# Substitutions in a minibinder against a Campylobacterales acetyltransferase

The target was an acetyltransferase from Campylobacterales, possibly a single domain of it.

Target sequence: MKHIFVWVYSKIIIDIIAYTPTIVGDLLRKIYIKILSKSCGDNFVAHTGVQFFYPWRLSIGNNVSISRFTIVNSHSELIIKDNVMIGPNCNIMTANHGFKDISIPINVQLFTSNKLTINEDVWIGNGVVINSGSKEINIAKGIIIASNSVVNKFLDKEYSIYGGVPARFIKYRNNE

The site combined hydrophobic helical residues, including Phe5, Tyr9, Ile35 and Leu36, with loop residues such as Ser37, Lys38, Trp56 and Arg57. A 76-residue minibinder faced it with two helices.

Starting binder: SAKDEFLDIGRLITAHFFEIMLAMDYEANGGKYNKEALEEFLEIVQNLYDRSTSPKIKEKLQEKIEDLEEKLKEVQ

Here is the predicted structure of the unmutated complex.
Amino acid sequence: MKHIFVWVYSKIIIDIIAYTPTIVGDLLRKIYIKILSKSCGDNFVAHTGVQFFYPWRLSIGNNVSISRFTIVNSHSELIIKDNVMIGPNCNIMTANHGFKDISIPINVQLFTSNKLTINEDVWIGNGVVINSGSKEINIAKGIIIASNSVVNKFLDKEYSIYGGVPARFIKYRNNE
Amino acid sequence: SAKDEFLDIGRLITAHFFEIMLAMDYEANGGKYNKEALEEFLEIVQNLYDRSTSPKIKEKLQEKIEDLEEKLKEVQ
């Protein structure tokens, strides 16, 4: 896409919003998302370095926190429900570049993009990658995703711990 | 409320900002609108309208929505 508004938006606005430090930046990021998102509940916090791409397709519930330097890309609909904690340095993506047509370069192939839903009481650890570009992903209620995991598919065991590359079931949280 | 009014004013300012960006894209593109850019901007302004509660601000946002819809008809 060769649009001046995408250029200016991505280089000036995103950087100012993302990299204003401290409580001042946290307030700016909150106001920014309250203005632009599809919905945003109470007690939202996005720390320094959190970047939002296409925030008008982002819906956020109550008591959501997003820690430092995480990328949130809602190229398709991205729903983050109540009481979700997202750790630092994550990549939460809803789009991938197309690559299946081997007769043309990757950089001219169209994006694929699908809905991502993160249900209530999910904790996403540090450095986690979630990408719904190839298929819709739903992260079930109460899931913990261990640090440095890669999620490329639906996680359906509520109140469990997933981890690894690719992420797979490890155990239930209350393993009594 | 004053908090709601603050956000609604911010939404109108945001709509003006994107309108300027669209106009700059038009000039850079040889006096032609890009259909995908118009569709994206329409989605943005529609969200701003839906979030707003002030009648005056909603009226101004509605005017922008109607203008964008007319422009989209011209490029289709």

All structures were computed, as was every verdict on whether binding improved, declined or held steady. Each variant was built from, and compared with, the best design so far, called the baseline.

## N47V

Predicted affinity rose with N47V. On the binder's second helix, Asn47 had only grazed target Lys38 and Trp56, whereas valine packed against both. A small nonpolar side chain probably suited the indole ring and the lysine's carbon chain. This became the baseline.

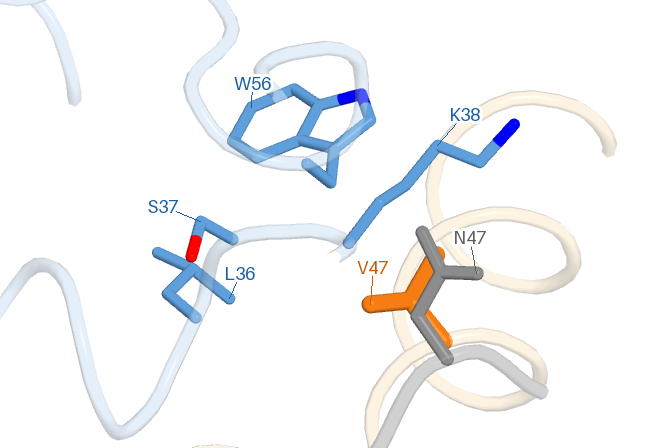
N47V beside target Lys38 and Trp56, with the old side chain gray, the new one orange and target residues blue. These views use one predicted model apiece and draw its polar contacts as dashes; the text counts only contacts that most of the models share.

## L7E and R11L

This pair was strongly disfavored by the calculation, which found no reliable placement for the binder. On the first helix, Leu7 had brushed target Lys34 and Ile35, while Arg11 hydrogen-bonded to their backbone. Leucine's side chain cannot make those bonds, although the new glutamate may also have hurt.

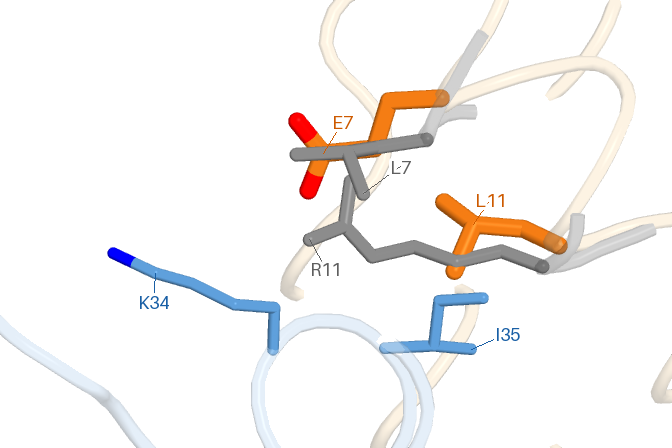
R11L and L7E near target Lys34 and Ile35.

## I44Y

I44Y was predicted to bind far more weakly. Binder Ile44 had rested against target Trp56, and the variant had no dependable pose. Tyrosine's long ring and polar hydroxyl may have fitted poorly there.

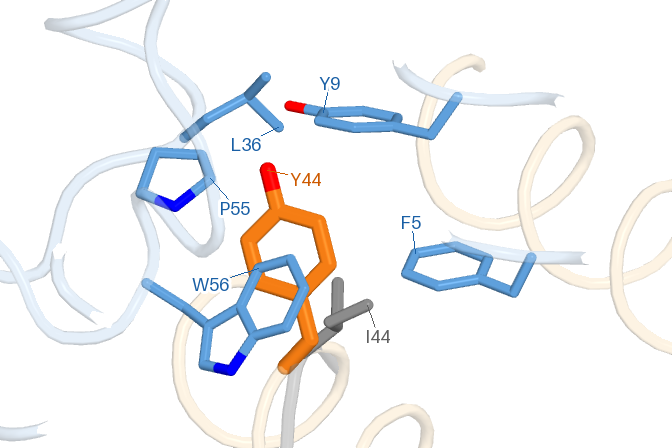
I44Y among target Phe5, Tyr9, Leu36 and Trp56.

## F18Y, I44R and L48S

Predicted affinity fell sharply with these three, and no convincing complex emerged. Binder Phe18 had contacted target Phe5, Tyr9 and Leu36, while binder Ile44 and Leu48 covered target Trp56, Ile35 and Leu36. Each substitution added polarity to hydrophobic packing, a plausible shared cause.

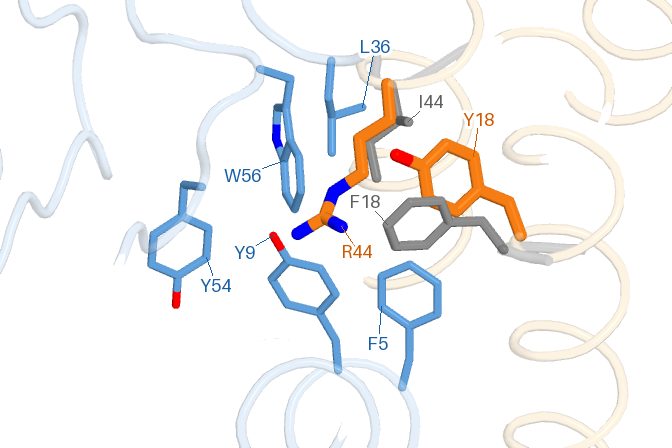
I44R and F18Y laid onto the earlier design's pose, near target Phe5, Tyr9 and Trp56.

## A37H, I44L and V47L

By the model, this variant was much less likely to bind, and its position was unresolved. Binder Ala37 had made no lasting contact, but Ile44 and Val47 both touched target Trp56. Leucine preserves their hydrophobicity while moving the branch point, so shape may have mattered, unless the added histidine was responsible.

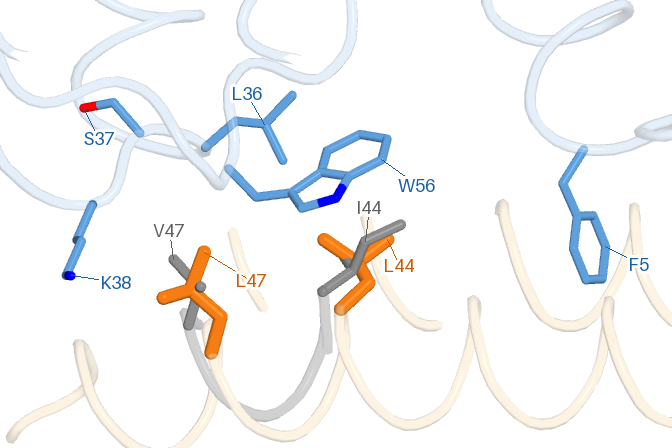
V47L and I44L beside target Lys38 and Trp56.

## E36S, A37S and L48H

This combination was predicted to bind much worse. Binder Leu48 had packed against target Ile35 and Leu36, and histidine kept only the latter. The serines, like their predecessors, contributed little contact. A polar ring on this hydrophobic patch was the likeliest problem, despite packing gained elsewhere.

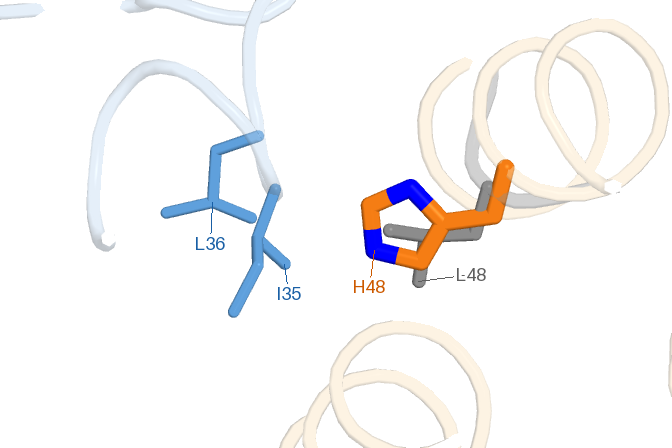
L48H against target Ile35 and Leu36.

## N34D, A37Q and R51K

Together, these were predicted to bind more tightly. In the binder's loop, Asp34 packed against target His3, which asparagine had only skimmed, and Gln37 added a hydrogen bond to the same histidine. Binder Lys51 preserved arginine's hydrogen bonds to target Lys34 and Ser37. Engaging His3 may explain the gain, but no substitution was isolated. All three were carried forward.

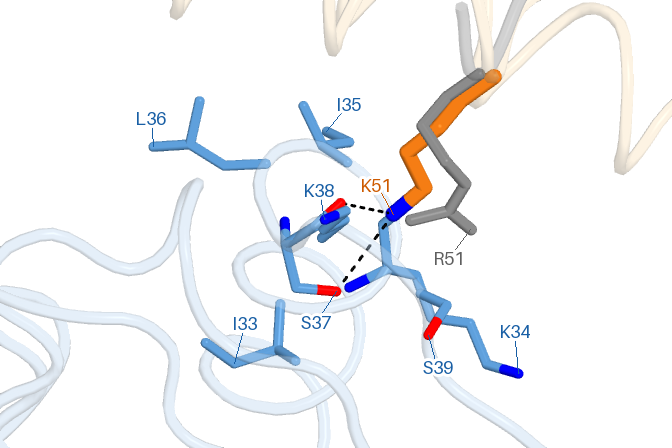
R51K near target Lys34, Ser37, Lys38 and Ser39.

## M21I, D25A and E36Q

The calculation disfavored this set. Binder Ile21 retained methionine's contacts with target Val6 and Tyr9, and binder position 36 stayed off the interface. Ala25, however, lost aspartate's hydrogen bond to the target Phe5 backbone, and packing around target His3 disappeared, making D25A the main suspect.

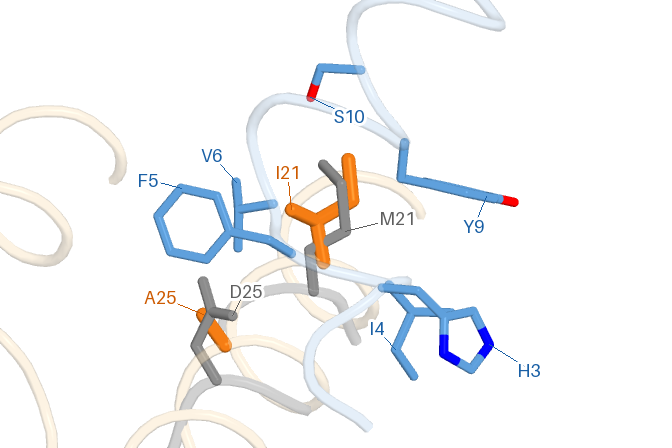
D25A and M21I near target His3, Phe5, Val6 and Tyr9.

## K51S

K51S alone caused a large drop in predicted affinity, leaving no trustworthy pose. Binder Lys51 had hydrogen-bonded to target Ser37 and to the backbone of Lys34 and Ser37. Serine was probably too short to reach those groups.

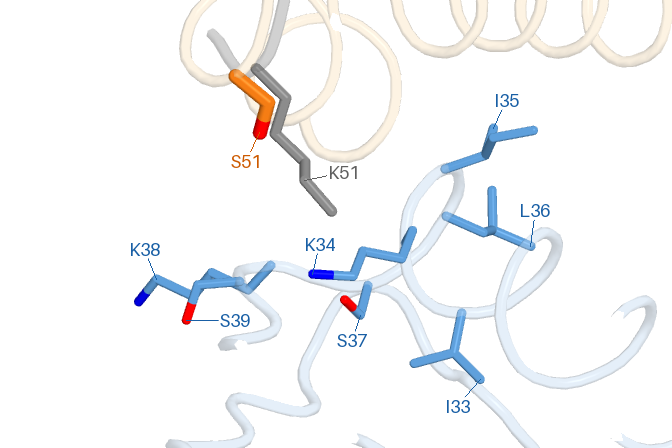
K51S beside target Lys34, Ser37 and Lys38.

## Q37I and V47M

Weaker binding was predicted for this pair. Binder Met47 reached beyond valine's partner, target Trp56, to Leu36, Ser37 and Lys38. Binder Ile37 lost glutamine's hydrogen bond to target His3, and binder Asp25 traded its backbone bond for one to that histidine. Broader packing apparently did not offset the other changes.

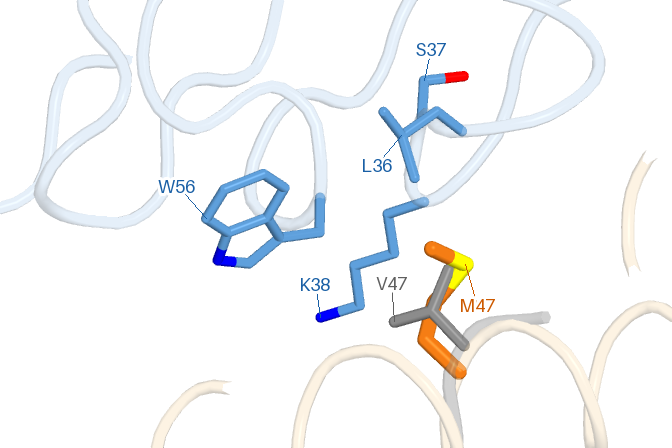
V47M among target Leu36, Ser37, Lys38 and Trp56.

## D25L

With D25L, predicted affinity fell steeply. Binder Asp25 had contacted target His3, Phe5 and Val6 and bonded to the Phe5 backbone. Leucine merely brushed target Ile4, and neighboring contacts loosened. This suggested a need for a hydrogen-bond acceptor, as backbone NH groups near the start of a helix often lack partners.

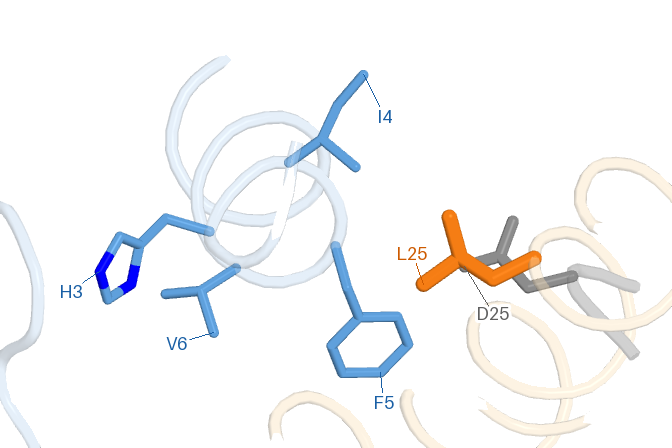
D25L beside target His3, Ile4, Phe5 and Val6.

## I44W

I44W was predicted to bind worse. Tryptophan kept isoleucine's contact with target Trp56 and added Leu36, but binder Glu40 left target Trp56 and binder Leu48 left target Ile35. The ring may have disturbed its neighbors. Size alone seemed an incomplete explanation, since the smaller tyrosine had cost more on an earlier baseline.

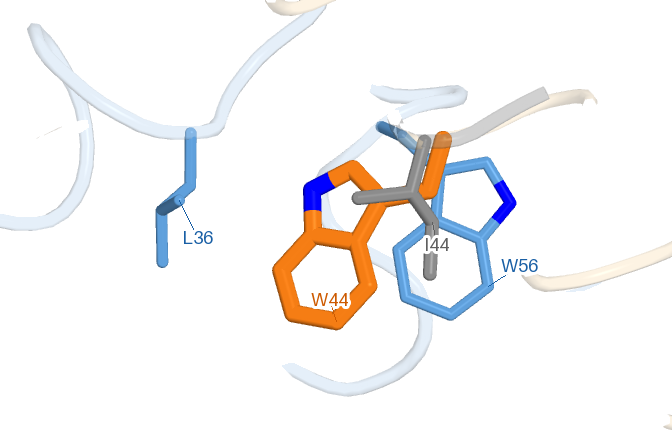
I44W with target Leu36 and Trp56.

## E40I and F41V

The calculation favored this pair. Binder Ile40 packed against target Trp56, as glutamate had, plausibly giving the ring a more hydrophobic neighbor. Binder Val41 gave up phenylalanine's contact with target Val6 and only grazed Phe5, while binder Gln37 lost its hydrogen bond to target His3. The contacts alone did not explain the gain. Both substitutions joined the baseline.

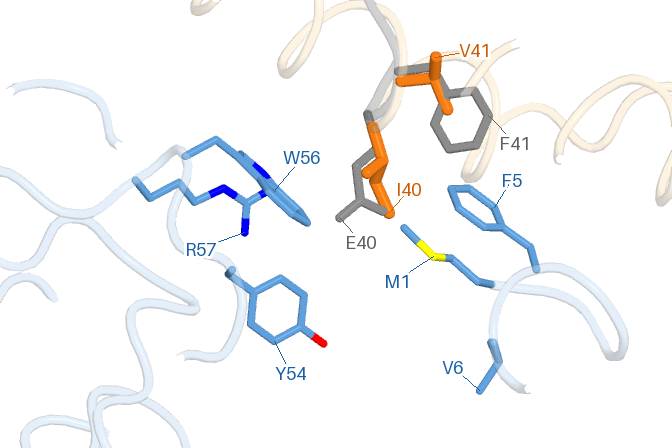
E40I and F41V near target Phe5, Val6 and Trp56.

## R11Y and L48W

Modelled binding was far weaker with these two aromatics. Binder Tyr11 still touched target Ile35 but lacked arginine's backbone bonds. Binder Trp48 retained leucine's packing and bonded to the target Ile35 backbone, while binder Lys51 lost target Ser37 and Lys38. Disruption at either basic residue could have been responsible.

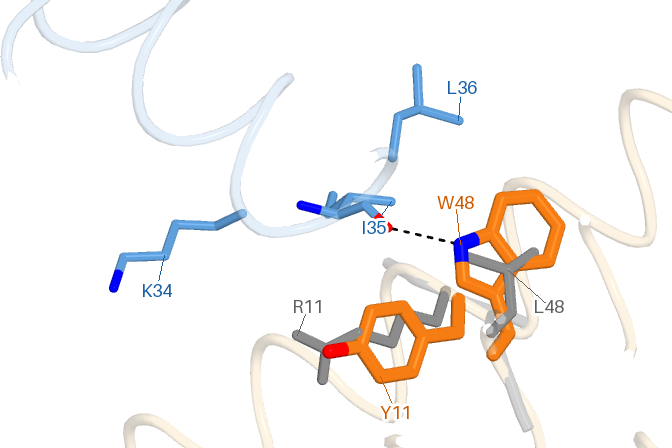
L48W and R11Y around target Lys34, Ile35 and Leu36.

## Q37I and K51R

Predicted affinity fell with this pair. Binder position 37 made only glancing contacts before and after. Arg51 kept lysine's hydrogen bonds but shifted its packing from target Ser37 and Lys38 to Ser39. Binder Asp25 also lost its bond to the target Phe5 backbone, which may have contributed.

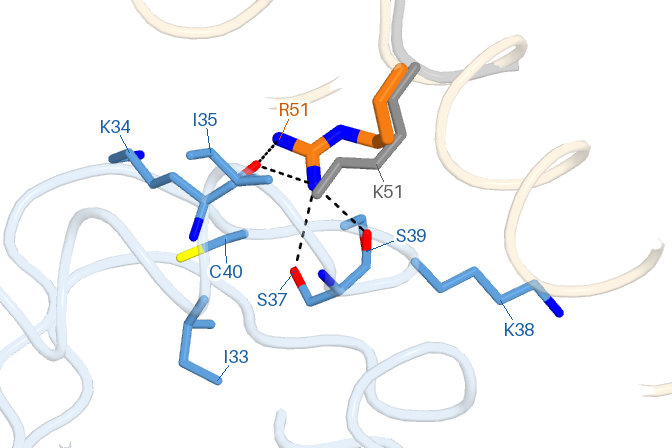
K51R near target Lys34, Ser37, Lys38 and Ser39.

## R11D, V41Y and E43W

The model rated this variant far less likely to bind and could not place it reliably. R11D removed the donor to the target Lys34 and Ile35 backbone, E43W removed the charge paired with target Arg57, and V41Y added bulk near target Phe5. Any of these could have hurt.

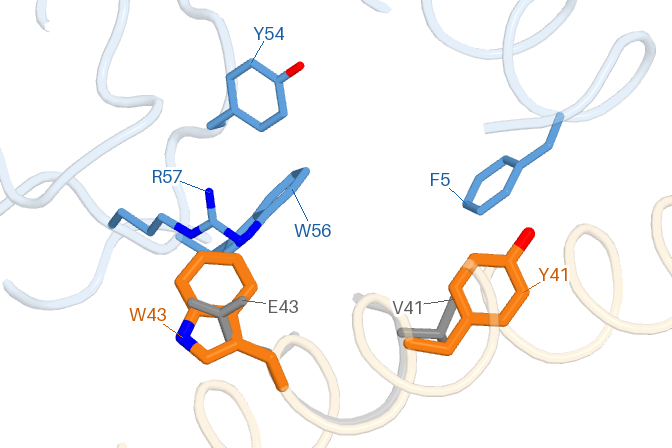
E43W and V41Y laid onto the earlier design's pose, near target Phe5, Trp56 and Arg57.

## G10V, R11F and Q37M

These three were heavily disfavored by the calculation. Binder Val10 and Met37 turned light touches into packing, the former against target Ile35 and the latter against Phe5 and Val6. Binder Phe11 stayed on target Ile35 without arginine's hydrogen bonds, and binder Asp25 lost its bond to target Phe5. Extra hydrophobic contact seemingly could not replace them.

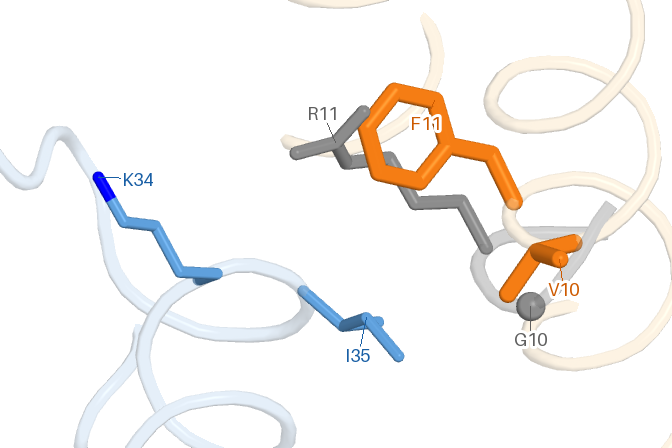
R11F and G10V beside target Lys34 and Ile35.

## F18L and K51Q

Much weaker binding was predicted for this pair. Binder Leu18 lost phenylalanine's packing against target Phe5 and Tyr9. Binder Gln51 bonded to the backbone of target Lys38 instead of Lys34 and Ser37. The two effects could not be separated.

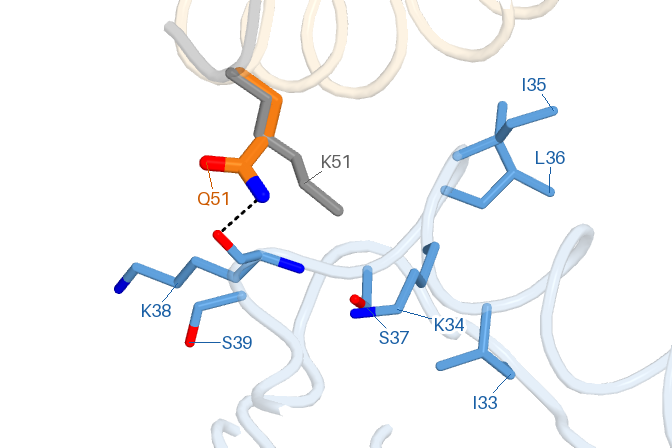
K51Q near target Lys34, Ser37 and Lys38.

## The resulting design and what the target wants

The best design was the E40I and F41V variant, which also carried N34D, A37Q, V47 from N47V, and R51K. It was predicted to bind far better than the start, with a confidently modelled interface.

Final binder: SAKDEFLDIGRLITAHFFEIMLAMDYEANGGKYDKEQLEIVLEIVQVLYDKSTSPKIKEKLQEKIEDLEEKLKEVQ

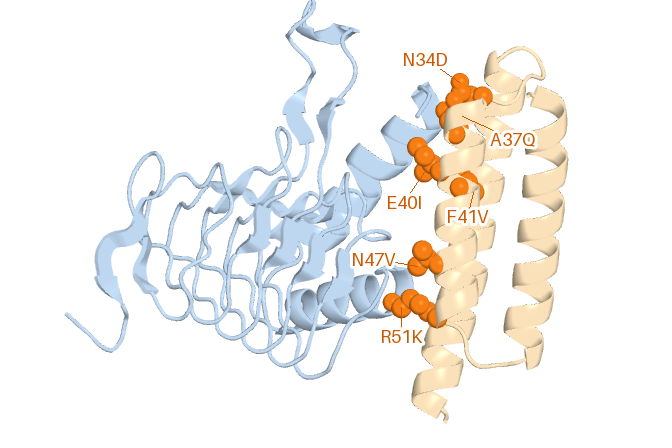
The final complex, with the target pale blue, the binder pale orange and side chains that differ from the start as orange spheres.

The predictions favored polar side chains that reach the target's backbone: binder Arg11 for target Lys34 and Ile35, binder Asp25 for target Ile4 and Phe5, and a long basic residue at binder position 51, here lysine, for target Lys34 and Ser37. Single substitutions supported positions 25 and 51, whereas Arg11 was only changed in combinations.

Elsewhere they favored well-fitted hydrophobic packing. Binder Ile40, Ile44 and Val47, all beta-branched, met target Trp56 beside the salt bridge from binder Glu43 to target Arg57. Binder Phe18 covered target Phe5 and Tyr9, and binder Leu48 covered target Ile35 and Leu36. The calculations disfavored aromatics at binder position 44, variants that made positions 18, 44 or 48 polar, and those that traded the backbone-bonding residues for hydrophobic ones.